# Side-chain substitutions in a minibinder against a Rotaria sordida peptidase domain

The target is the peptidase C1A papain C-terminal domain-containing protein from Rotaria sordida.

Target sequence: MALSPQNLIDCSGKYGNMGCNGGFMDASFQYIKDNKGIDTEESYPYEAQDGKCRFKRANVGATDTGFVDLPKGNETALTIAIATVGPISSAMDASQTSFQFYSSGVYDEPKCTTNLDHTLVLVGYGTAKNGTKKQDYYIGKNSWGTDWGMDGYILMSRNKKDQCGIADLASYPLV

Starting minibinder: LYAWYRRRQGGELSPALRQHLALVAALNWQPPSAAMFEKSLGDLGIARDDPDYRETMRLARARRYDAARRVVYARLRR

Here is the predicted structure of the unmutated complex.
């Protein structure tokens, strides 16, 4: 069951979210908790623009009871959470052209900063080996469709000094 | 995202995990933009009078982002 980002866009502004211009995972989880639900995508379709809040109790698809923030910059804690909790929401610097047109391989961008502007869902991790060289990575799901990356997924550098700020703002909901 | 976890689990996901996935997925709402494509075409050195530039930007301004990206991917593979 898909849930409604438009519900968050339209209704969570007092929690610090900025509609289509962006939002914060903690603010979103707190809104859902306080509101006692978020509507389904089907009942509250995505419009890619700010609108008036149209939340309906009858259309609630899920709720949460809180959230957990992971320690800032701690990639070991992030890896443990991915392995033991489930999917983790993580913010990162997606402003580089190499990210915009990522197609395959382990994403390793030296120009990446810790200026967080985009969210990935981190679902796994691993290590790629080429001879004696190893590349640790996270497995992330992006929101730009299946033509981007590897069927919508990216392998992000892991244990490379918190590249792109991948461990700087990561959290998960309590359900 | 559900299909990813179902494949790893070898079956249906528990209700709790499905709810968790759905909540985290709902936070992924920021779309690409025409400005993003224009900056990236410049970074790639693709000139404004290039047919690929023009077609990419036409599609991106029409919010056909997947199609616009396919034009750029095809260019980069050449």
């Amino acid at each position: 069951m898909a849930l409604s980002p438009q519900n968050l866009i339209d209704c969570s502004g007092k929690y610090g979210n900025m509609g289509c211009n962006g939002g914060f995972m903690d603010a979103s989880f707190q809104y859902i908790k306080d509101n006692k639900g978020i509507d389904t995508e089907e009942s509250y379709p995505y419009e890619a623009q700010d609108g008036k809040c149209r939340f309906k109790r009858a259309n609630v698809g899920a709720t949460d009871t809180g959230f957990v923030d992971l320690p800032k910059g701690n990639e070991t804690a992030l890896t443990i959470a991915i392995a033991t909790v489930g999917p983790i929401s993580s913010a990162m610097d997606a402003s580089q052209t190499s990210f915009q047109f990522y197609s395959s391989g382990v994403y390793d961008e030296p120009k990446c900063t810790t200026n967080l502007d985009h969210t990935l869902v981190l679902v796994g991790y691993g290590t790629a080996k080429n001879g004696t060289k190893k590349q640790d990575y996270y497995i992330g799901k992006n929101s730009w469709g299946t033509d981007w990356g590897m069927d919508g997924y990216i392998l992000m550098s892991r244990n490379k000094k918190d590249q792109c700020g991948i461990a700087d703002l990561a959290s998960y909901p309590l359900v | 995202l559900y299909a990813w976890y179902r494949r790893r689990q070898g079956g249906e996901l528990s209700p709790a995990l499905r709810q968790h996935l759905a909540l985290v997925a709902a936070l992924n709402w920021q779309p690409p933009s025409a400005a993003m494509f224009e900056k990236s075409l410049g970074d790639l050195g693709i000139a404004r009078d290039d047919p690929d530039y023009r077609e990419t930007m036409r599609l991106a301004r029409a919010r056909r982002y997947d199609a616009a990206r396919r034009v750029v991917y095809a260019r980069l593979r050449r």

Every structure here, and every gain, loss or tie in binding, is a computational estimate rather than a measurement.

## 1. Binder positions 16 and 26

Q: Rank A to S at position 16 plus A to L at position 26 against the starting design: which binds more strongly?

A: The candidate is predicted to be stronger, and becomes the baseline. On binder helix 2, A26 meets only target L3, whereas leucine also reaches S4, P5, L8 and I38. Position 16 grazes target V175 either way. Filling a largely nonpolar patch is the likelier explanation, though neither substitution is tested alone.

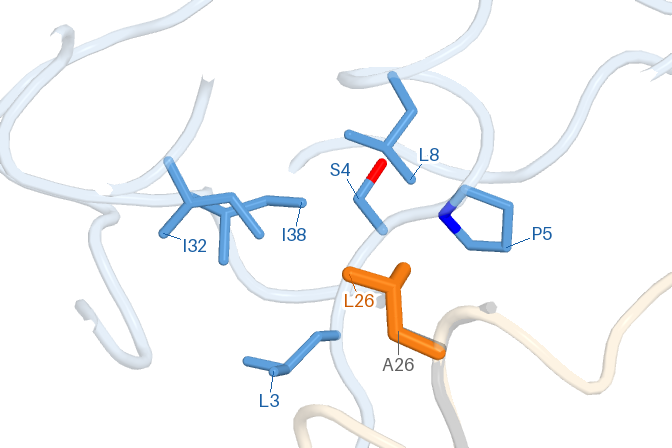
A to L at binder position 26 near target L3, P5, L8 and I38, with the old side chain gray, the new one orange and target residues blue. These views use one predicted model apiece and draw its polar contacts as dashes; the text counts only contacts that most of the models share.

## 2. Binder positions 29 and 32

Q: Gain, loss or no change from W to F at position 29 and P to F at position 32?

A: A large predicted loss. Both lie in the binder loop after helix 2. The smaller ring at 29 keeps target P5 and Y46 but gives up I9 and C20. F32 adds target Q100 to its W144 contact, yet removing proline may loosen the loop.

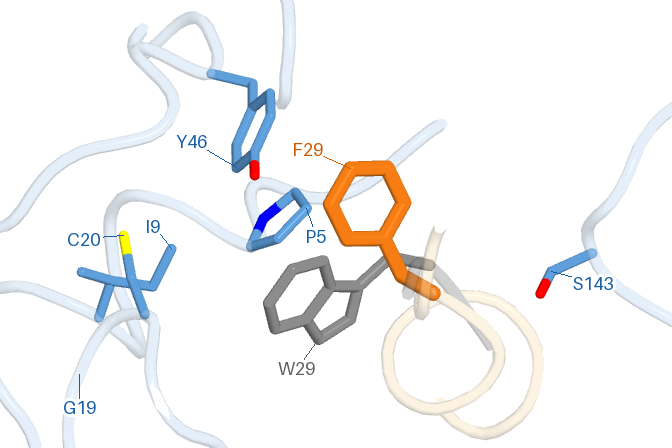
W to F at binder position 29, among target P5, I9, C20 and Y46.

## 3. Binder positions 27 and 69

Q: Do L to Y at position 27 and R to Y at position 69 weaken binding?

A: Yes, according to the prediction. On binder helix 2, L27 rests against target M25 and F29. Tyrosine leaves F29 and hydrogen-bonds to target S28 and the F24 backbone, perhaps a poor exchange for nonpolar contact. On helix 5, Y69 gains target W144 but loses arginine's bond to the Q100 backbone.

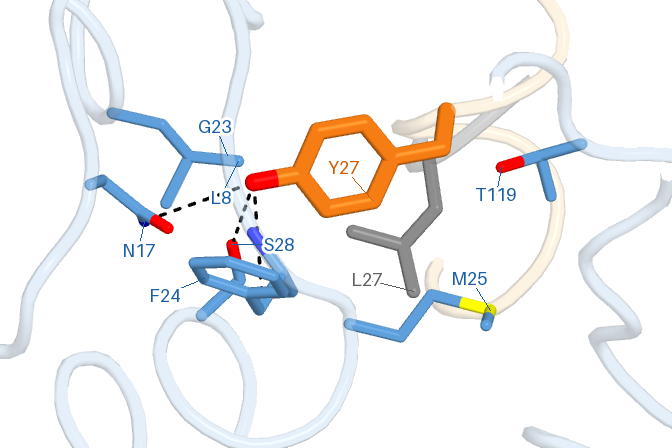
L to Y at binder position 27, beside target F24, M25 and S28.

## 4. Binder positions 19 and 30

Q: Would Q to T at position 19 and Q to P at position 30 be a step backward?

A: Yes, computed binding worsens sharply. On binder helix 2, T19 keeps target V175 but loses A62 and a hydrogen bond to the T63 backbone. In the loop, the backbone of Q30 bonds to target S143 and W144; proline, lacking an amide hydrogen, retains only the W144 bond. Neighboring binder W29 loses target P5 and Y46, suggesting a distorted loop.

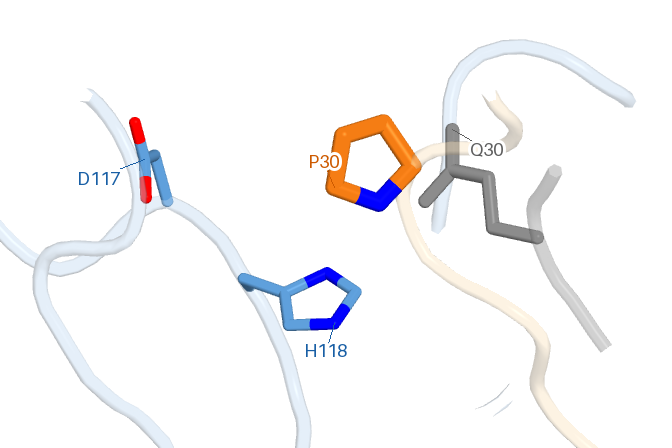
Q to P at binder position 30 near target D117 and H118, with the old binder laid onto the new pose.

## 5. Binder positions 36 and 69

Q: If we change M to S at position 36 and R to F at position 69, do we lose affinity?

A: No, we are predicted to gain it, and both carry into the baseline. On binder helix 3, S36 replaces methionine's contacts with target Q100 and W144 with a hydrogen bond to Q100. F69 gives up arginine's bond to the Q100 backbone but adds target W144 to F101 and W148. A ring plausibly suits this aromatic cluster, though either substitution could be responsible.

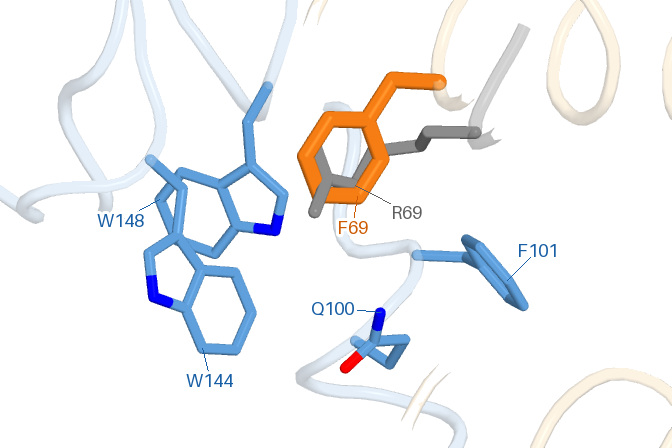
R to F at binder position 69, with target Q100, F101, W144 and W148.

## 6. Binder positions 9 and 21

Q: Which binds more strongly, the baseline or a candidate with Q to Y at position 9 and L to A at position 21?

A: The baseline, by a wide predicted margin. Position 9, on binder helix 1, has no lasting target contact in either form. On helix 2, L21 leans against target P87, which alanine hardly reaches. The pose shifts and binder L27 loses target F29, so leucine may help seat the helix.

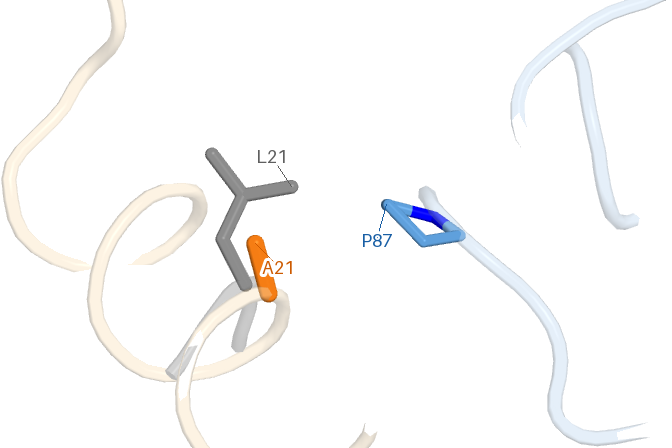
L to A at binder position 21, next to target P87.

## 7. Binder positions 25 and 28

Q: Is it a gain, a loss or no change with A to Y at position 25 and N to W at position 28?

A: A predicted loss. Y25, on binder helix 2, only brushes the target, much like alanine. In the loop, N28 hydrogen-bonds to the backbone of target T119 and K141 and touches V121 and S143. Tryptophan sits instead by target L8, N17, G22 and G23, where its bulk probably cannot make up for those bonds.

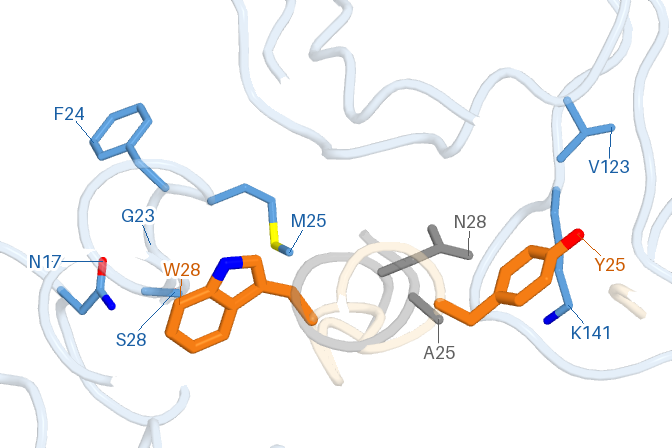
N to W at binder position 28 and A to Y at 25, with target N17, G23, V123 and K141 and the old binder laid onto the new pose.

## 8. Binder positions 26, 31, 69 and 72

Q: Is binding weakened by L to F at position 26, P to Q at 31, F to M at 69 and V to A at 72?

A: Yes, severely in the model. Binder F26 keeps leucine's partners and adds target I32, while Q31 bonds to the target S143 backbone. However, M69 loses target W144, A72 offers F101 less surface, and binder W29 leaves target C20 and Y46. Crowding, a looser loop or thinner aromatic contact could each contribute.

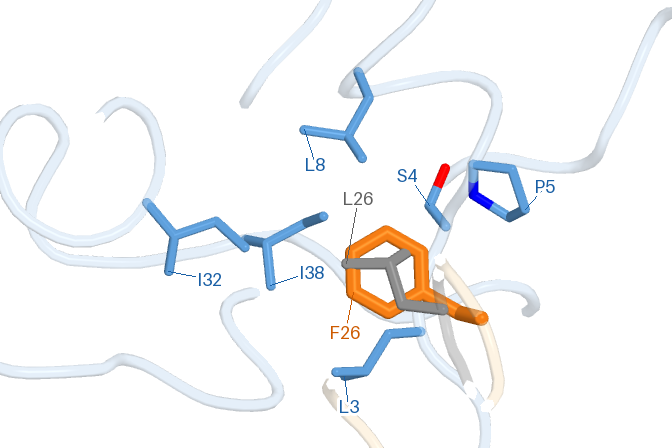
L to F at binder position 26, among target L3, P5, L8, I32 and I38.

## 9. Binder positions 5, 22, 72 and 73

Q: Would Y to N at position 5, A to V at 22, V to W at 72 and Y to I at 73 set the binder back?

A: Yes, a long way by the prediction, and it docks differently. Binder N5 loses tyrosine's hold on target P87 and V123, and position 22 moves from target L3 to S89, V121 and P173. On helix 5, W72 and I73 abandon target F101 for G16 and F67 respectively, and Y73's bonds to the target Y102 and G149 backbone disappear. The two tyrosines may help fix the orientation.

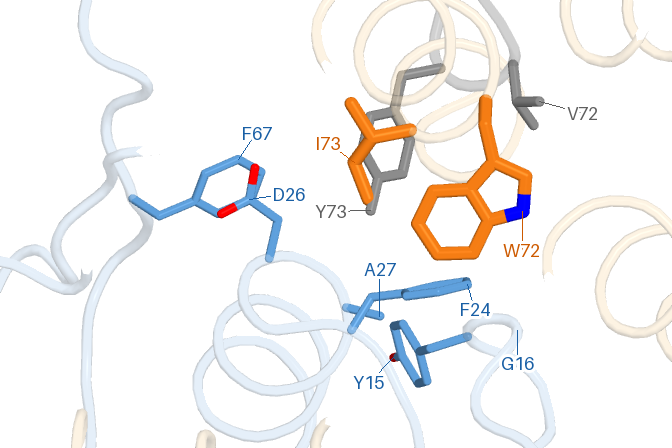
Y to I at binder position 73 and V to W at 72 near target G16 and F67, with the old binder laid onto the new pose.

## 10. Binder positions 5 and 69

Q: If we change Y to F at position 5 and F to Y at position 69, does affinity fall?

A: No, predicted affinity is about the same, and the baseline stays. Binder F5 loses a hydrogen bond to the target V123 backbone but still covers P87 and V123. Y69 keeps its aromatic partners, touches target D147 and bonds to Q100. Unless the effects cancel, the rings matter more than the hydroxyls, which casts suspicion on Y27 in candidate 3.

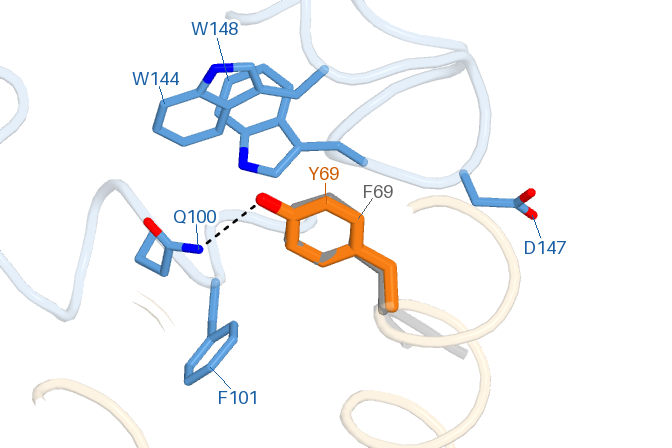
F to Y at binder position 69, with target Q100, F101, W144, D147 and W148.

## 11. Binder positions 4, 9, 19 and 22

Q: How does W to L at position 4, with Q to Y at 9, Q to T at 19 and A to E at 22, rank against the baseline?

A: The candidate is predicted to bind more strongly, and all four enter the baseline. Binder E22 keeps target L3 and adds contact and a backbone hydrogen bond at M1, a plausible but unisolated source of the gain. L4 keeps target V123 and Y153 while losing I139, T19 retains only V175, and Y9 makes no stable contact. Since T19 and Y9 are tolerated here, P30 and A21 look the likelier problems in candidates 4 and 6.

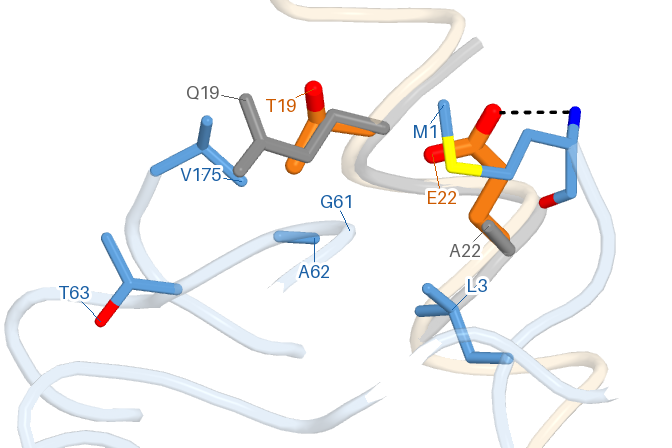
Q to T at binder position 19 and A to E at 22, near target M1, L3, A62, T63 and V175.

## 12. Binder positions 22, 37, 43 and 70

Q: Gain, loss or no change from E to Q at position 22, F to Y at 37, D to G at 43 and R to K at 70?

A: A heavy computed loss, with a shifted pose. Binder Q22 still bonds to the target M1 backbone, but Y37 leaves target F101 for F24. G43 loses the hydrogen bond to target T97, and K70 fails to keep arginine's salt bridge with target D147. Helices 3 and 5 probably suffer from losing several anchors together.

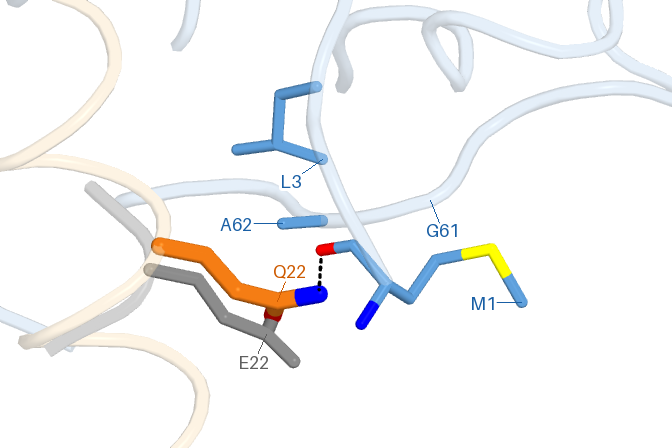
E to Q at binder position 22, beside target M1 and L3.

## 13. Binder positions 24 and 37

Q: Do V to A at position 24 and F to L at position 37 weaken binding?

A: Yes, the predicted drop is large. On binder helix 2, V24 fits among target P87, V121 and P173; alanine reaches only P87, possibly leaving a cavity. L37 still meets target F101, but without ring-to-ring contact. Both shrink nonpolar side chains, and their effects cannot be separated.

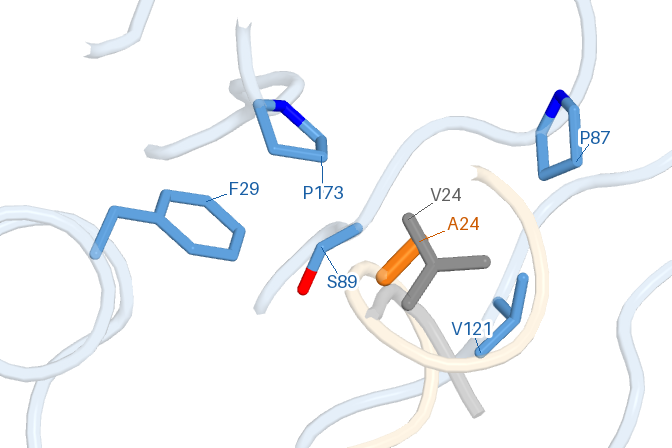
V to A at binder position 24, among target P87, V121 and P173.

## 14. Binder positions 24, 32, 40 and 66

Q: Would V to M at position 24, P to Y at 32, S to Y at 40 and D to N at 66 be a step backward?

A: Yes, a big one in the prediction, and no reliable pose emerges. In the baseline, binder V24 occupies its nonpolar niche, P32 touches target W144 and S40 bonds to target T97. Larger residues might crowd these sites, outweighing any relief from removing D66's negative charge beside target D147, but there are no dependable new contacts to check.

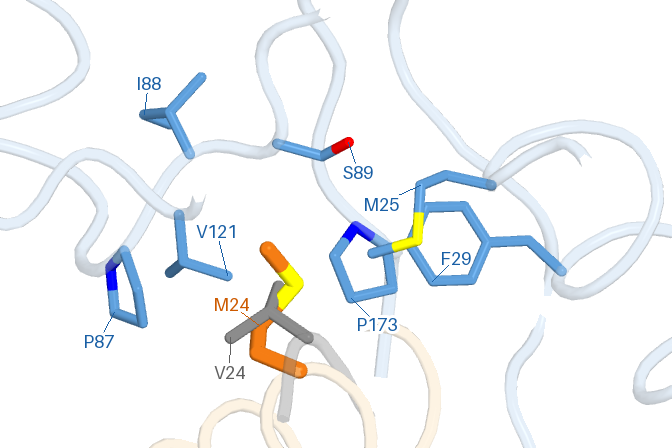
V to M at binder position 24, with target M25, F29, P87, V121 and P173.

## 15. Binder positions 4 and 19

Q: With L to R at position 4 and T to I at position 19, do we lose affinity?

A: Yes, predicted affinity falls steeply, and the binder cannot be placed with confidence. Binder L4 lies against target V123 and Y153, and T19 against target V175. Arginine may suit the nonpolar patch less than leucine or tryptophan, but contacts cannot settle the cause.

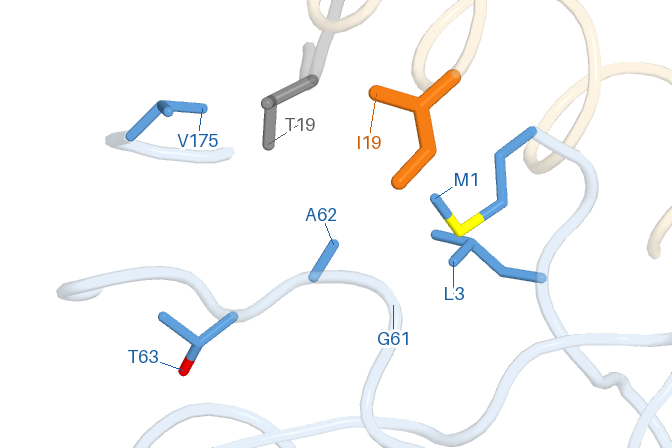
T to I at binder position 19 near target A62, T63 and V175, with the candidate laid onto the baseline's pose.

## 16. Binder positions 21 and 26

Q: Rank L to S at position 21 plus L to Y at position 26 against the baseline: which is stronger?

A: The baseline is expected to bind far more strongly. Binder S21 still touches target P87 and bonds to its backbone, but Y26 loses target L3, S4, L8 and I38, meeting only P5 and Y46. The pose shifts, and binder L1 and L4 slip off target V121 and V123. Leucine seems the better shape at one or both sites.

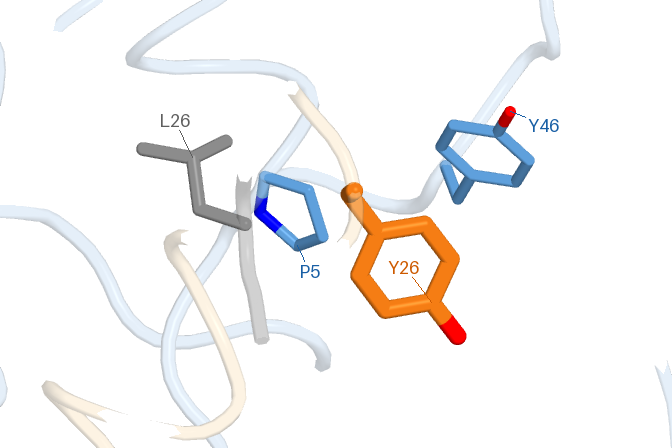
L to Y at binder position 26 near target P5 and Y46, with the old binder laid onto the new pose.

## What the predictions favor

Candidate 11 is the best overall, carrying forward the substitutions of candidates 1 and 5. It has a confidently modelled interface and is predicted to bind far better than the start.

Final minibinder: LYALYRRRYGGELSPSLRTHLELVALLNWQPPSAASFEKSLGDLGIARDDPDYRETMRLARARRYDAAFRVVYARLRR

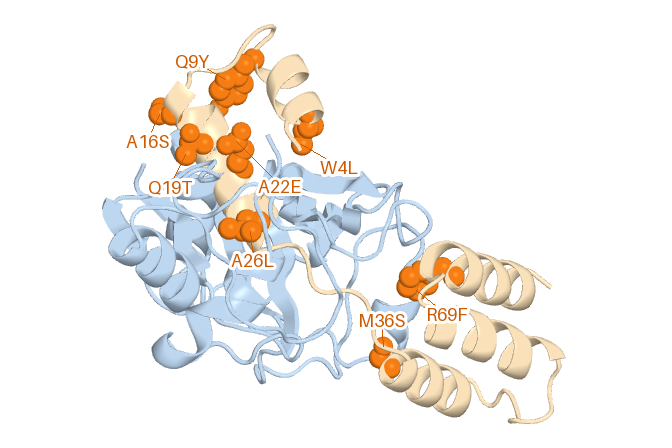
The whole final complex, with the target pale blue, the binder pale orange and side chains that differ from the start as orange spheres.

Because substitutions come in groups, each preference is an inference. On binder helix 2, the predictions favor aliphatic side chains of the right size: L21 at target P87, V24 among P87, V121 and P173, L26 by L3, P5, L8 and I38, and L27 against M25 and F29. Binder E22 reaches target M1. The following loop favors hydrogen bonding from N28 and Q30, a large ring at 29, and prolines at 31 and 32.

The target's F101, W144 and W148 cluster favors rings at binder positions 37, 69 and 73, with either F or Y at 69. Around it, binder S36, S40 and D43 hydrogen-bond to target Q100 or T97, and R70 pairs with target D147. On helix 1, a nonpolar residue at 4 and a ring at 5 cover target V123.

The predictions argue against shrinking these nonpolar anchors, putting rings at binder positions 26 to 28, placing proline at 30 or arginine at 4, and stripping the polar links to target T97 and D147.